A binder at this site has to cover a patch of aliphatic side chains while accommodating the charged groups and exposed backbone around it. Burying hydrocarbon is generally favorable, but burying a polar group without giving it a partner is costly. The target is a LytTR family transcriptional regulator from Mangrovimonas sp., possibly a single domain of it, and the binder is a 117-residue nanobody. All structures and outcomes described here come from model prediction, and none from experiment.

Target sequence: MQIEIKNILYVKSELKYVEIHTVKKKYVLRYSLAELLEIMPNDHFIQVHKSYIVNKNVVDHIGINYLLINGHEIPYSSQRKEALLKAFNFL

Starting nanobody: EVQLVESGGGLVQPGGSLRLSCVGSGRFDSVYRAGWYRQAPGQEPEFLARIELFGPAEYADSVKGRFTISRDLAKSTVYLQMDYLKPEDTAVYYCNARIPSGSTTAWGQGTQVTVSS

In silico complex, binder last:
């Protein structure tokens, strides 16, 4: 199975598995979020919550407690808020 | 830790086909990179094919178009389909695999492929 990195929107952790959400379909794979970050080939992905990694280039809106990606509200941890605002206020 | 066992080698006539299997145990469901290599007596090991979780399969020029690597996660197996075999393909074939937290690449023991009439 081959997953195109450019199509990945966000990743959600579910117990022993992760769900990789892409523009086309969802993949369910047996990894931790830490393992997935190690093997992902670029730096467009950032962990925003204990259970979520996002593609920072597809974030539509940064709300008070969530990121909006393709109509989905993705939570981010309050401890990460300032670092996330700097990362997305990036340029 | 991952342990690998190759199988499917044997004697085949030129022009024939074989499918090699690399069956994994242990943390095989965490393998993000797997590949096939071969070594003939007195020669350096030769890269043949590699499959990764992210990205296309890669092939050495010497086997491109004739060999196909694939993976079945449910069976914990990586395959090498070898078509249009030639006498120069005679070698011991090895698979390898890598996991995210592993300190080393895991290797199988090898399976002999002999192409002769």

Residues are numbered sequentially along each chain, not by an antibody scheme. At the start, CDR2 supplies most of the hydrophobic contact. Binder F54 lies among target I3, I5, I8, I20, L36, I39, M40 and P41, while binder L53 pairs its backbone with target I3 and rests against target I3, L29 and Y31. In CDR1, binder R27 and D29 form salt bridges with target E35 and R30, respectively. Binder Y32 and P100 both lean on the helical target residue I39. Each round changes the reference, meaning the best design so far, and is compared with it.

Round 1 makes D29F/S30G in CDR1, and predicted binding is reduced. In the reference, binder D29 pairs with target R30, and binder S30 only grazes target R30 and Y31. The variant cannot be placed on the target with confidence. Phenylalanine gives up the negative charge and glycine may loosen the loop, so either could be responsible.

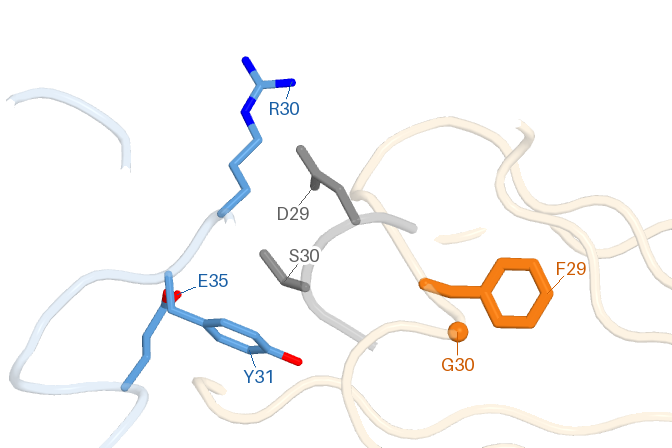
D29F/S30G is overlaid on the reference pose near target R30, Y31 and E35, with old side chains in gray, new ones in orange and target residues in blue. Throughout, dashed lines are the polar contacts of just the one model drawn; the text goes by what most predictions agree on, which may be fewer bonds.

Round 2, V31W/P100H, is inferior by the score. Binder V31 has only slight contact with target Y31, whereas P100 in CDR3 fits against target Y31, E35 and I39. No reliable pose emerges for the variant. Two larger rings close to the same target tyrosine may crowd it, and histidine also lacks the backbone restraint of proline.

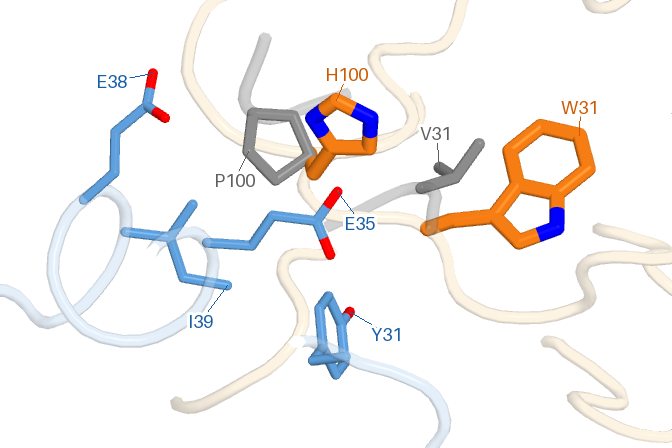
V31W/P100H is overlaid on the reference pose beside target Y31, E35, E38 and I39.

With D29Y/G55S in round 3, predicted binding is reduced and the binding geometry becomes uncertain. Tyrosine cannot reproduce the salt bridge from binder D29 to target R30. Serine adds a side chain in CDR2 where binder G55 makes a backbone hydrogen bond to target Q2. Both aromatic replacements of D29 fare poorly, which suggests that its charge matters, although neither is tested alone.

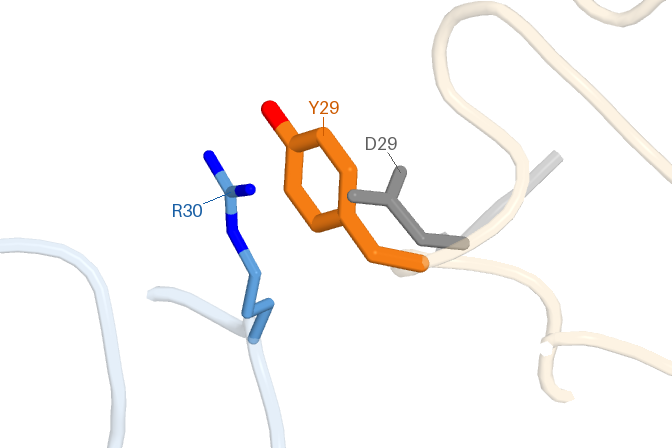
Binder D29Y is shown with target R30.

Round 4 tries Y32I/G55H, which is inferior by the score. The reference has the ring of binder Y32 against target I39 and the backbone of G55 bonded to target Q2. The model finds no dependable placement for the variant. A shorter, branched isoleucine may fail to reach target I39, or histidine may be too bulky beside target Q2.

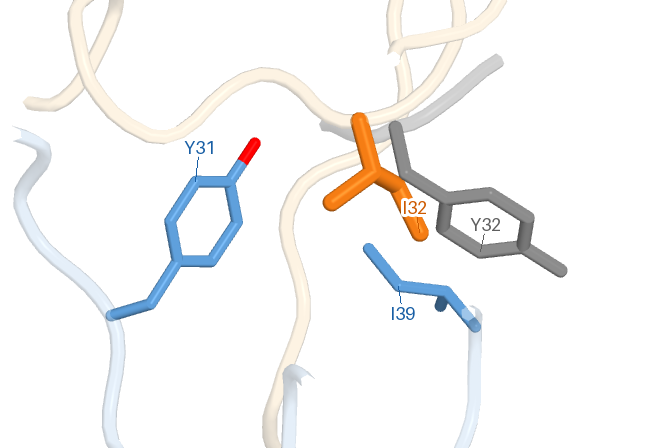
Binder Y32I is shown with target Y31 and I39.

Round 5 introduces G55A/E58K in CDR2, and predicted binding is improved. Binder A55 only brushes target Q2, losing the hydrogen bond made by glycine, and position 58 has no lasting target contact before or after. The contacts therefore do not explain the gain. Alanine might stiffen the loop, or the charge reversal might act indirectly. Both changes enter the reference.

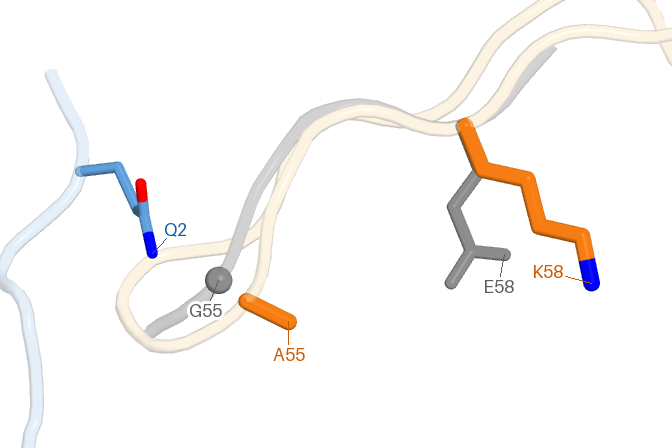
Binder G55A/E58K is shown with target Q2.

In round 6, S30N/S101Y proves inferior by the score. Binder N30 keeps the backbone hydrogen bond to target Y31 and gains a hydrogen bond to target E35, but loses the one that S30 makes to the backbone of target R30. In CDR3, S101 hardly reaches target E35 and E38, whereas Y101 lies against target A34, E35 and E38 and forms hydrogen bonds with all three. The added contacts do not account for the drop, and the reference stays as it is.

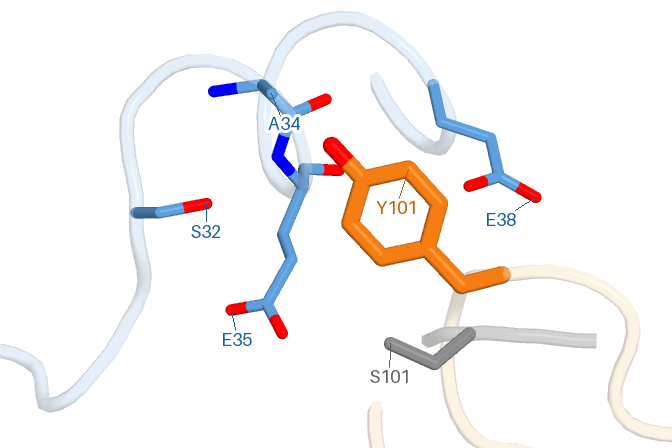
Binder S101Y is shown with target S32, A34, E35 and E38.

Round 7 makes F54V/S101K, and predicted binding is greatly reduced, with no trustworthy pose. Valine is much smaller than binder F54 and probably leaves much of the hydrophobic patch around target I3, I5, I8 and I39 uncovered. Lysine at binder position 101 might seem suited to target E35 and E38, but any such attraction does not rescue this pair.

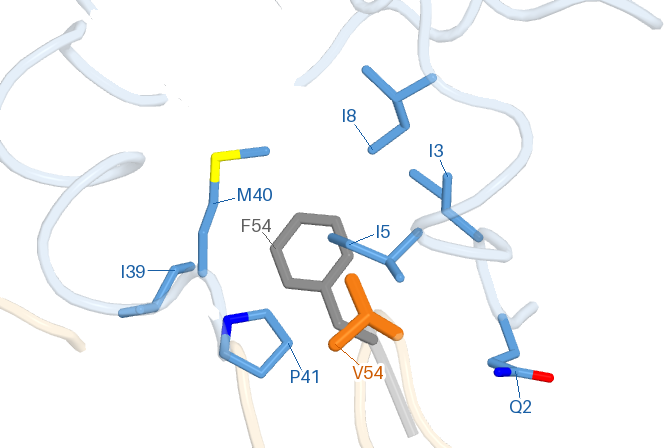
F54V is overlaid on the reference pose among target Q2, I3, I5, I8, I39, M40 and P41.

Round 8 combines S101Y/T105D and is superior by the score. Where serine makes only glancing contact, binder Y101 lies along target A34, E35 and E38 and hydrogen-bonds to the backbone of A34. Tyrosine plausibly suits this helix because its ring covers the surface while its hydroxyl can satisfy a polar group. Binder position 105 stays out of steady contact, and binder S30 loses its bond to the backbone of target R30. Given round 6, the benefit seems to depend on the accompanying change and cannot be assigned to tyrosine alone. Both changes are carried forward.

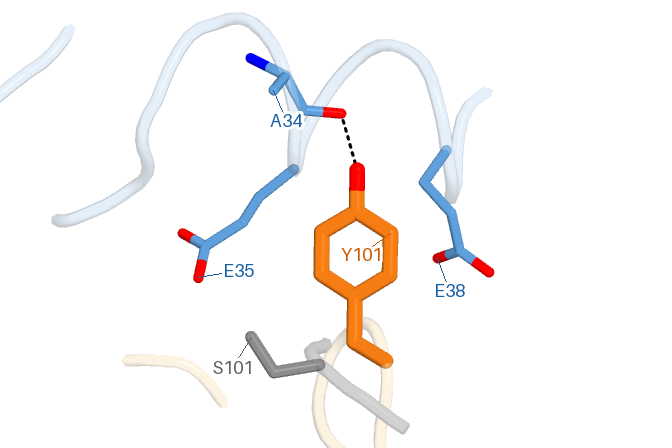
Binder S101Y is shown with target A34, E35 and E38.

Round 9, I99T/Y101S, is far inferior by the score. Back at serine, binder position 101 loses its packing and hydrogen bond on the helix and merely grazes target E35. Neither residue at binder position 99 holds a target contact. CDR1 is affected too, losing the salt bridge from binder R27 to target E35 and the backbone hydrogen bond from binder V31 to target Y31. Removing the ring is a likely cause, though threonine could also alter the shape of CDR3.

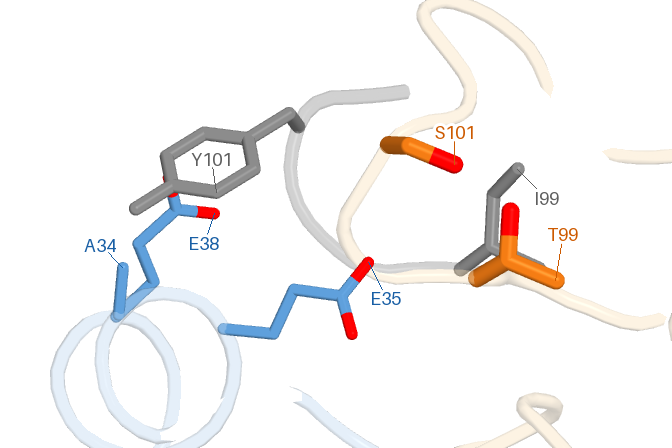
Binder I99T/Y101S is shown with target A34, E35 and E38.

With S30N/I99R in round 10, predicted binding is improved. Binder N30 retains the backbone hydrogen bond to target Y31, now also rests against that residue, and hydrogen-bonds to target E35, a natural partner for an amide. Binder Y32 gains contact with target Y31, while the salt bridge from binder R27 to target E35 disappears. R99, like the isoleucine before it, has no persistent target contact. This variant becomes the reference. It contains both changes from round 6, so their value appears to depend on the surrounding sequence, which now includes R99 and D105.

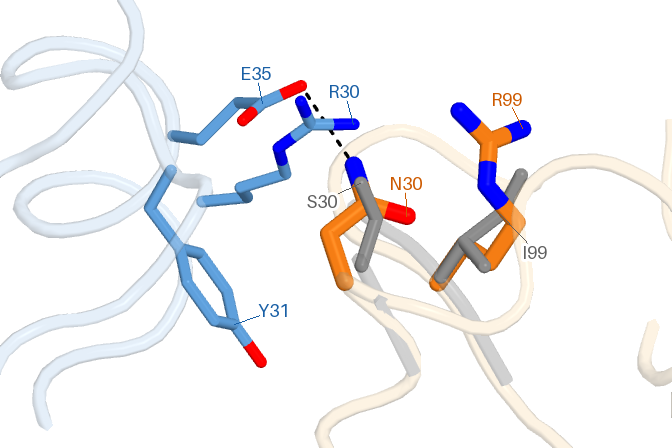
Binder S30N/I99R is shown with target R30, Y31 and E35.

Round 11 tries N30L/Y101G, and predicted binding is sharply reduced. The model cannot settle on a pose. Leucine is close to asparagine in size but cannot donate a side-chain hydrogen bond to target E35, and glycine removes the ring that covers target A34, E35 and E38. Weakening two contacts with the same helix at once may explain the size of the loss.

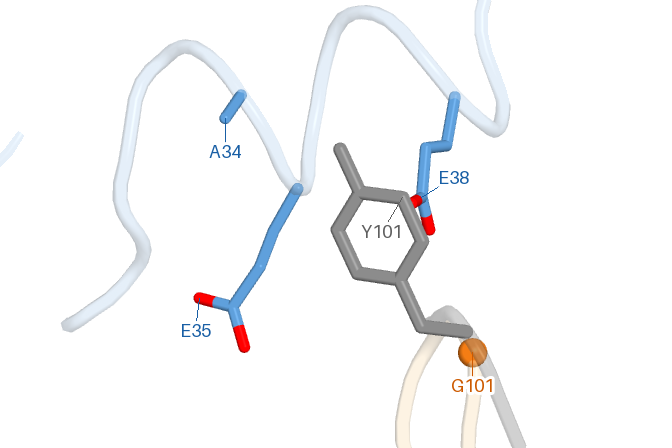
Binder Y101G is shown with target A34, E35 and E38.

In round 12, F54W/A55G is inferior by the score. Binder W54 contacts the same hydrophobic residues as phenylalanine and adds a hydrogen bond to the backbone of target I39. G55 only skims target Q2 and I3, much as alanine skims Q2, and binder Y32 loses contact with target Y31. The patch can evidently hold the larger ring in the model, but the indole may shift the binder, or the glycine may undo a benefit of round 5.

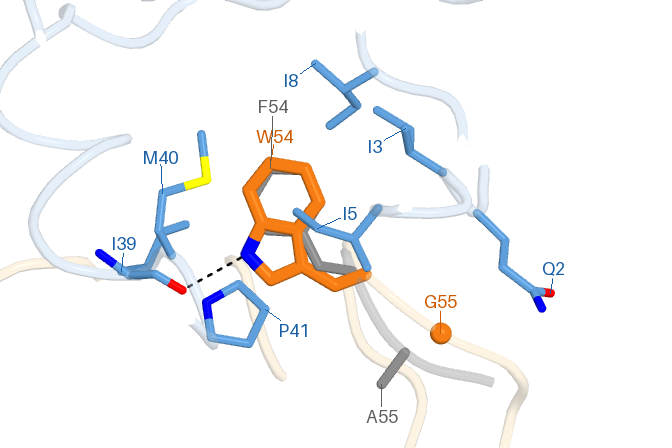
Binder F54W/A55G is shown with target Q2, I3, I5, I8, I39, M40 and P41.

Round 13 makes I51F/P100K, which is far inferior by the score and yields no credible pose. Binder I51 has no steady target contact, so phenylalanine there might act by disturbing the support for CDR2. Lysine replaces the compact ring of P100 against target Y31, E35 and I39 with a flexible, charged chain. Together with round 2, this suggests that the site favors proline's shape, even with a glutamate nearby.

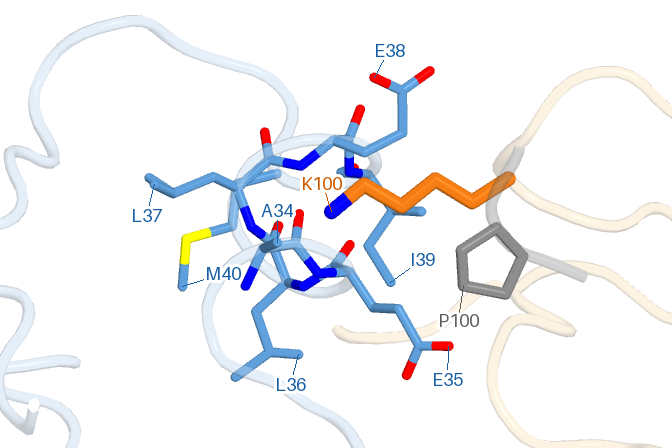
P100K is overlaid on the reference pose beside target A34, E35, L36, L37, E38, I39 and M40.

For Y32V/E52M in round 14, predicted binding is strongly reduced, and the variant's placement is uncertain. In the reference, binder Y32 spans target Y31 and I39, while binder E52 has only marginal contact with target M1 and Q2. Valine, like isoleucine in round 4, probably lacks the reach of the aromatic ring, although methionine may share in the loss.

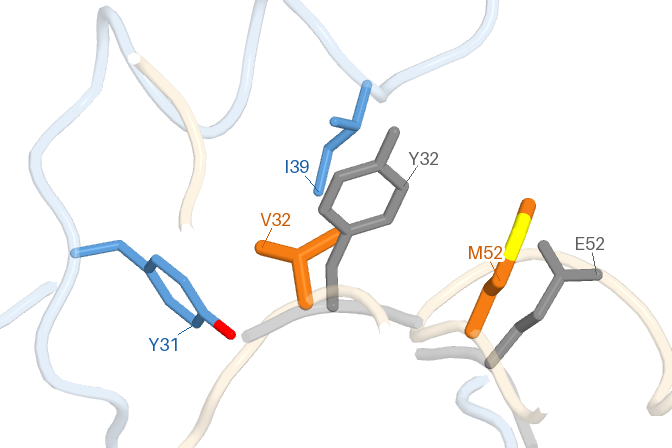
Binder Y32V/E52M is shown with target Y31 and I39.

Round 15, N30W/A55Q, is much inferior by the score, again without a reliable pose. Tryptophan puts a large ring where the small amide of binder N30 fits against target Y31 and bonds to target E35. Glutamine lengthens a side chain that, as alanine, just reaches target Q2. Crowding at either position is plausible.

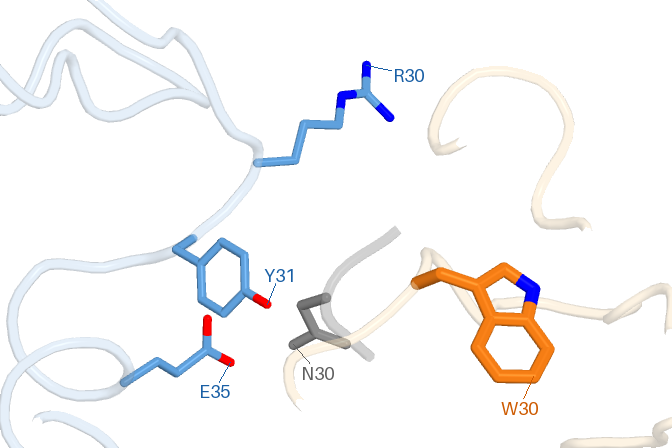
N30W is overlaid on the reference pose near target R30, Y31 and E35.

Round 16 introduces L53Y/A55F, and predicted binding is greatly reduced. Binder Y53 keeps the backbone pairing with target I3 and the contacts with target L29 and Y31, but packs against target M1 in place of I3. F55 rests on target P41, whereas alanine sits lightly by target Q2, and binder Y32 loses contact with target Y31. The two rings may displace CDR2 from its closer fit, at a cost that the new contacts do not repay.

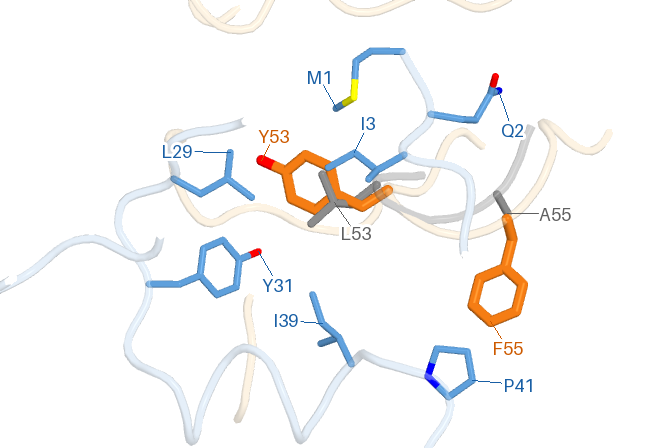
Binder L53Y/A55F is shown with target M1, Q2, I3, L29, Y31, I39 and P41.

The best design overall is the reference from round 10, carrying S30N/G55A/E58K/I99R/S101Y/T105D. It is far superior to the starting nanobody by the score, and its predicted interface is of moderate confidence.

Final nanobody: EVQLVESGGGLVQPGGSLRLSCVGSGRFDNVYRAGWYRQAPGQEPEFLARIELFAPAKYADSVKGRFTISRDLAKSTVYLQMDYLKPEDTAVYYCNARRPYGSTDAWGQGTQVTVSS

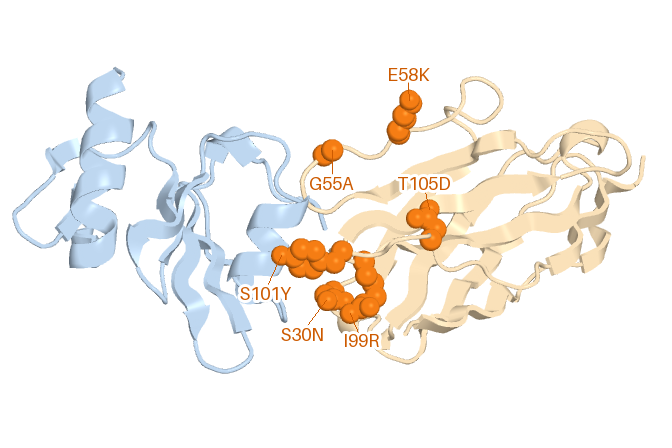
The whole final complex is shown with the target in pale blue, the binder in pale orange and side chains that differ from the start as orange spheres.

Against this target, the predictions favor a hydrophobic CDR2 tip, with binder F54 covering the aliphatic patch and L53 packing on target I3 while pairing with its backbone. Next to them, they favor a small residue, alanine, at binder position 55. Along the target helix, they favor the compact P100 and the aromatic Y32 against target Y31 and I39, and Y101 across target A34, E35 and E38. At the polar edge, they favor the acidic D29 opposite target R30 and the small hydrogen-bond donor N30 beside target E35. Binder K58, R99 and D105 accompany the gains without steady target contact, so their roles remain unresolved.

The predictions disfavor shrinking the aromatic residues at binder positions 32, 54 and 101, removing the charge at 29, replacing the proline at 100, and adding bulk at 30 or 53 to 55. Lysines placed near the target's glutamates also fare poorly, and extra contacts alone do not ensure better predicted binding. Since every change is tested with a partner, these preferences are inferences from pairs and may shift with the rest of the sequence.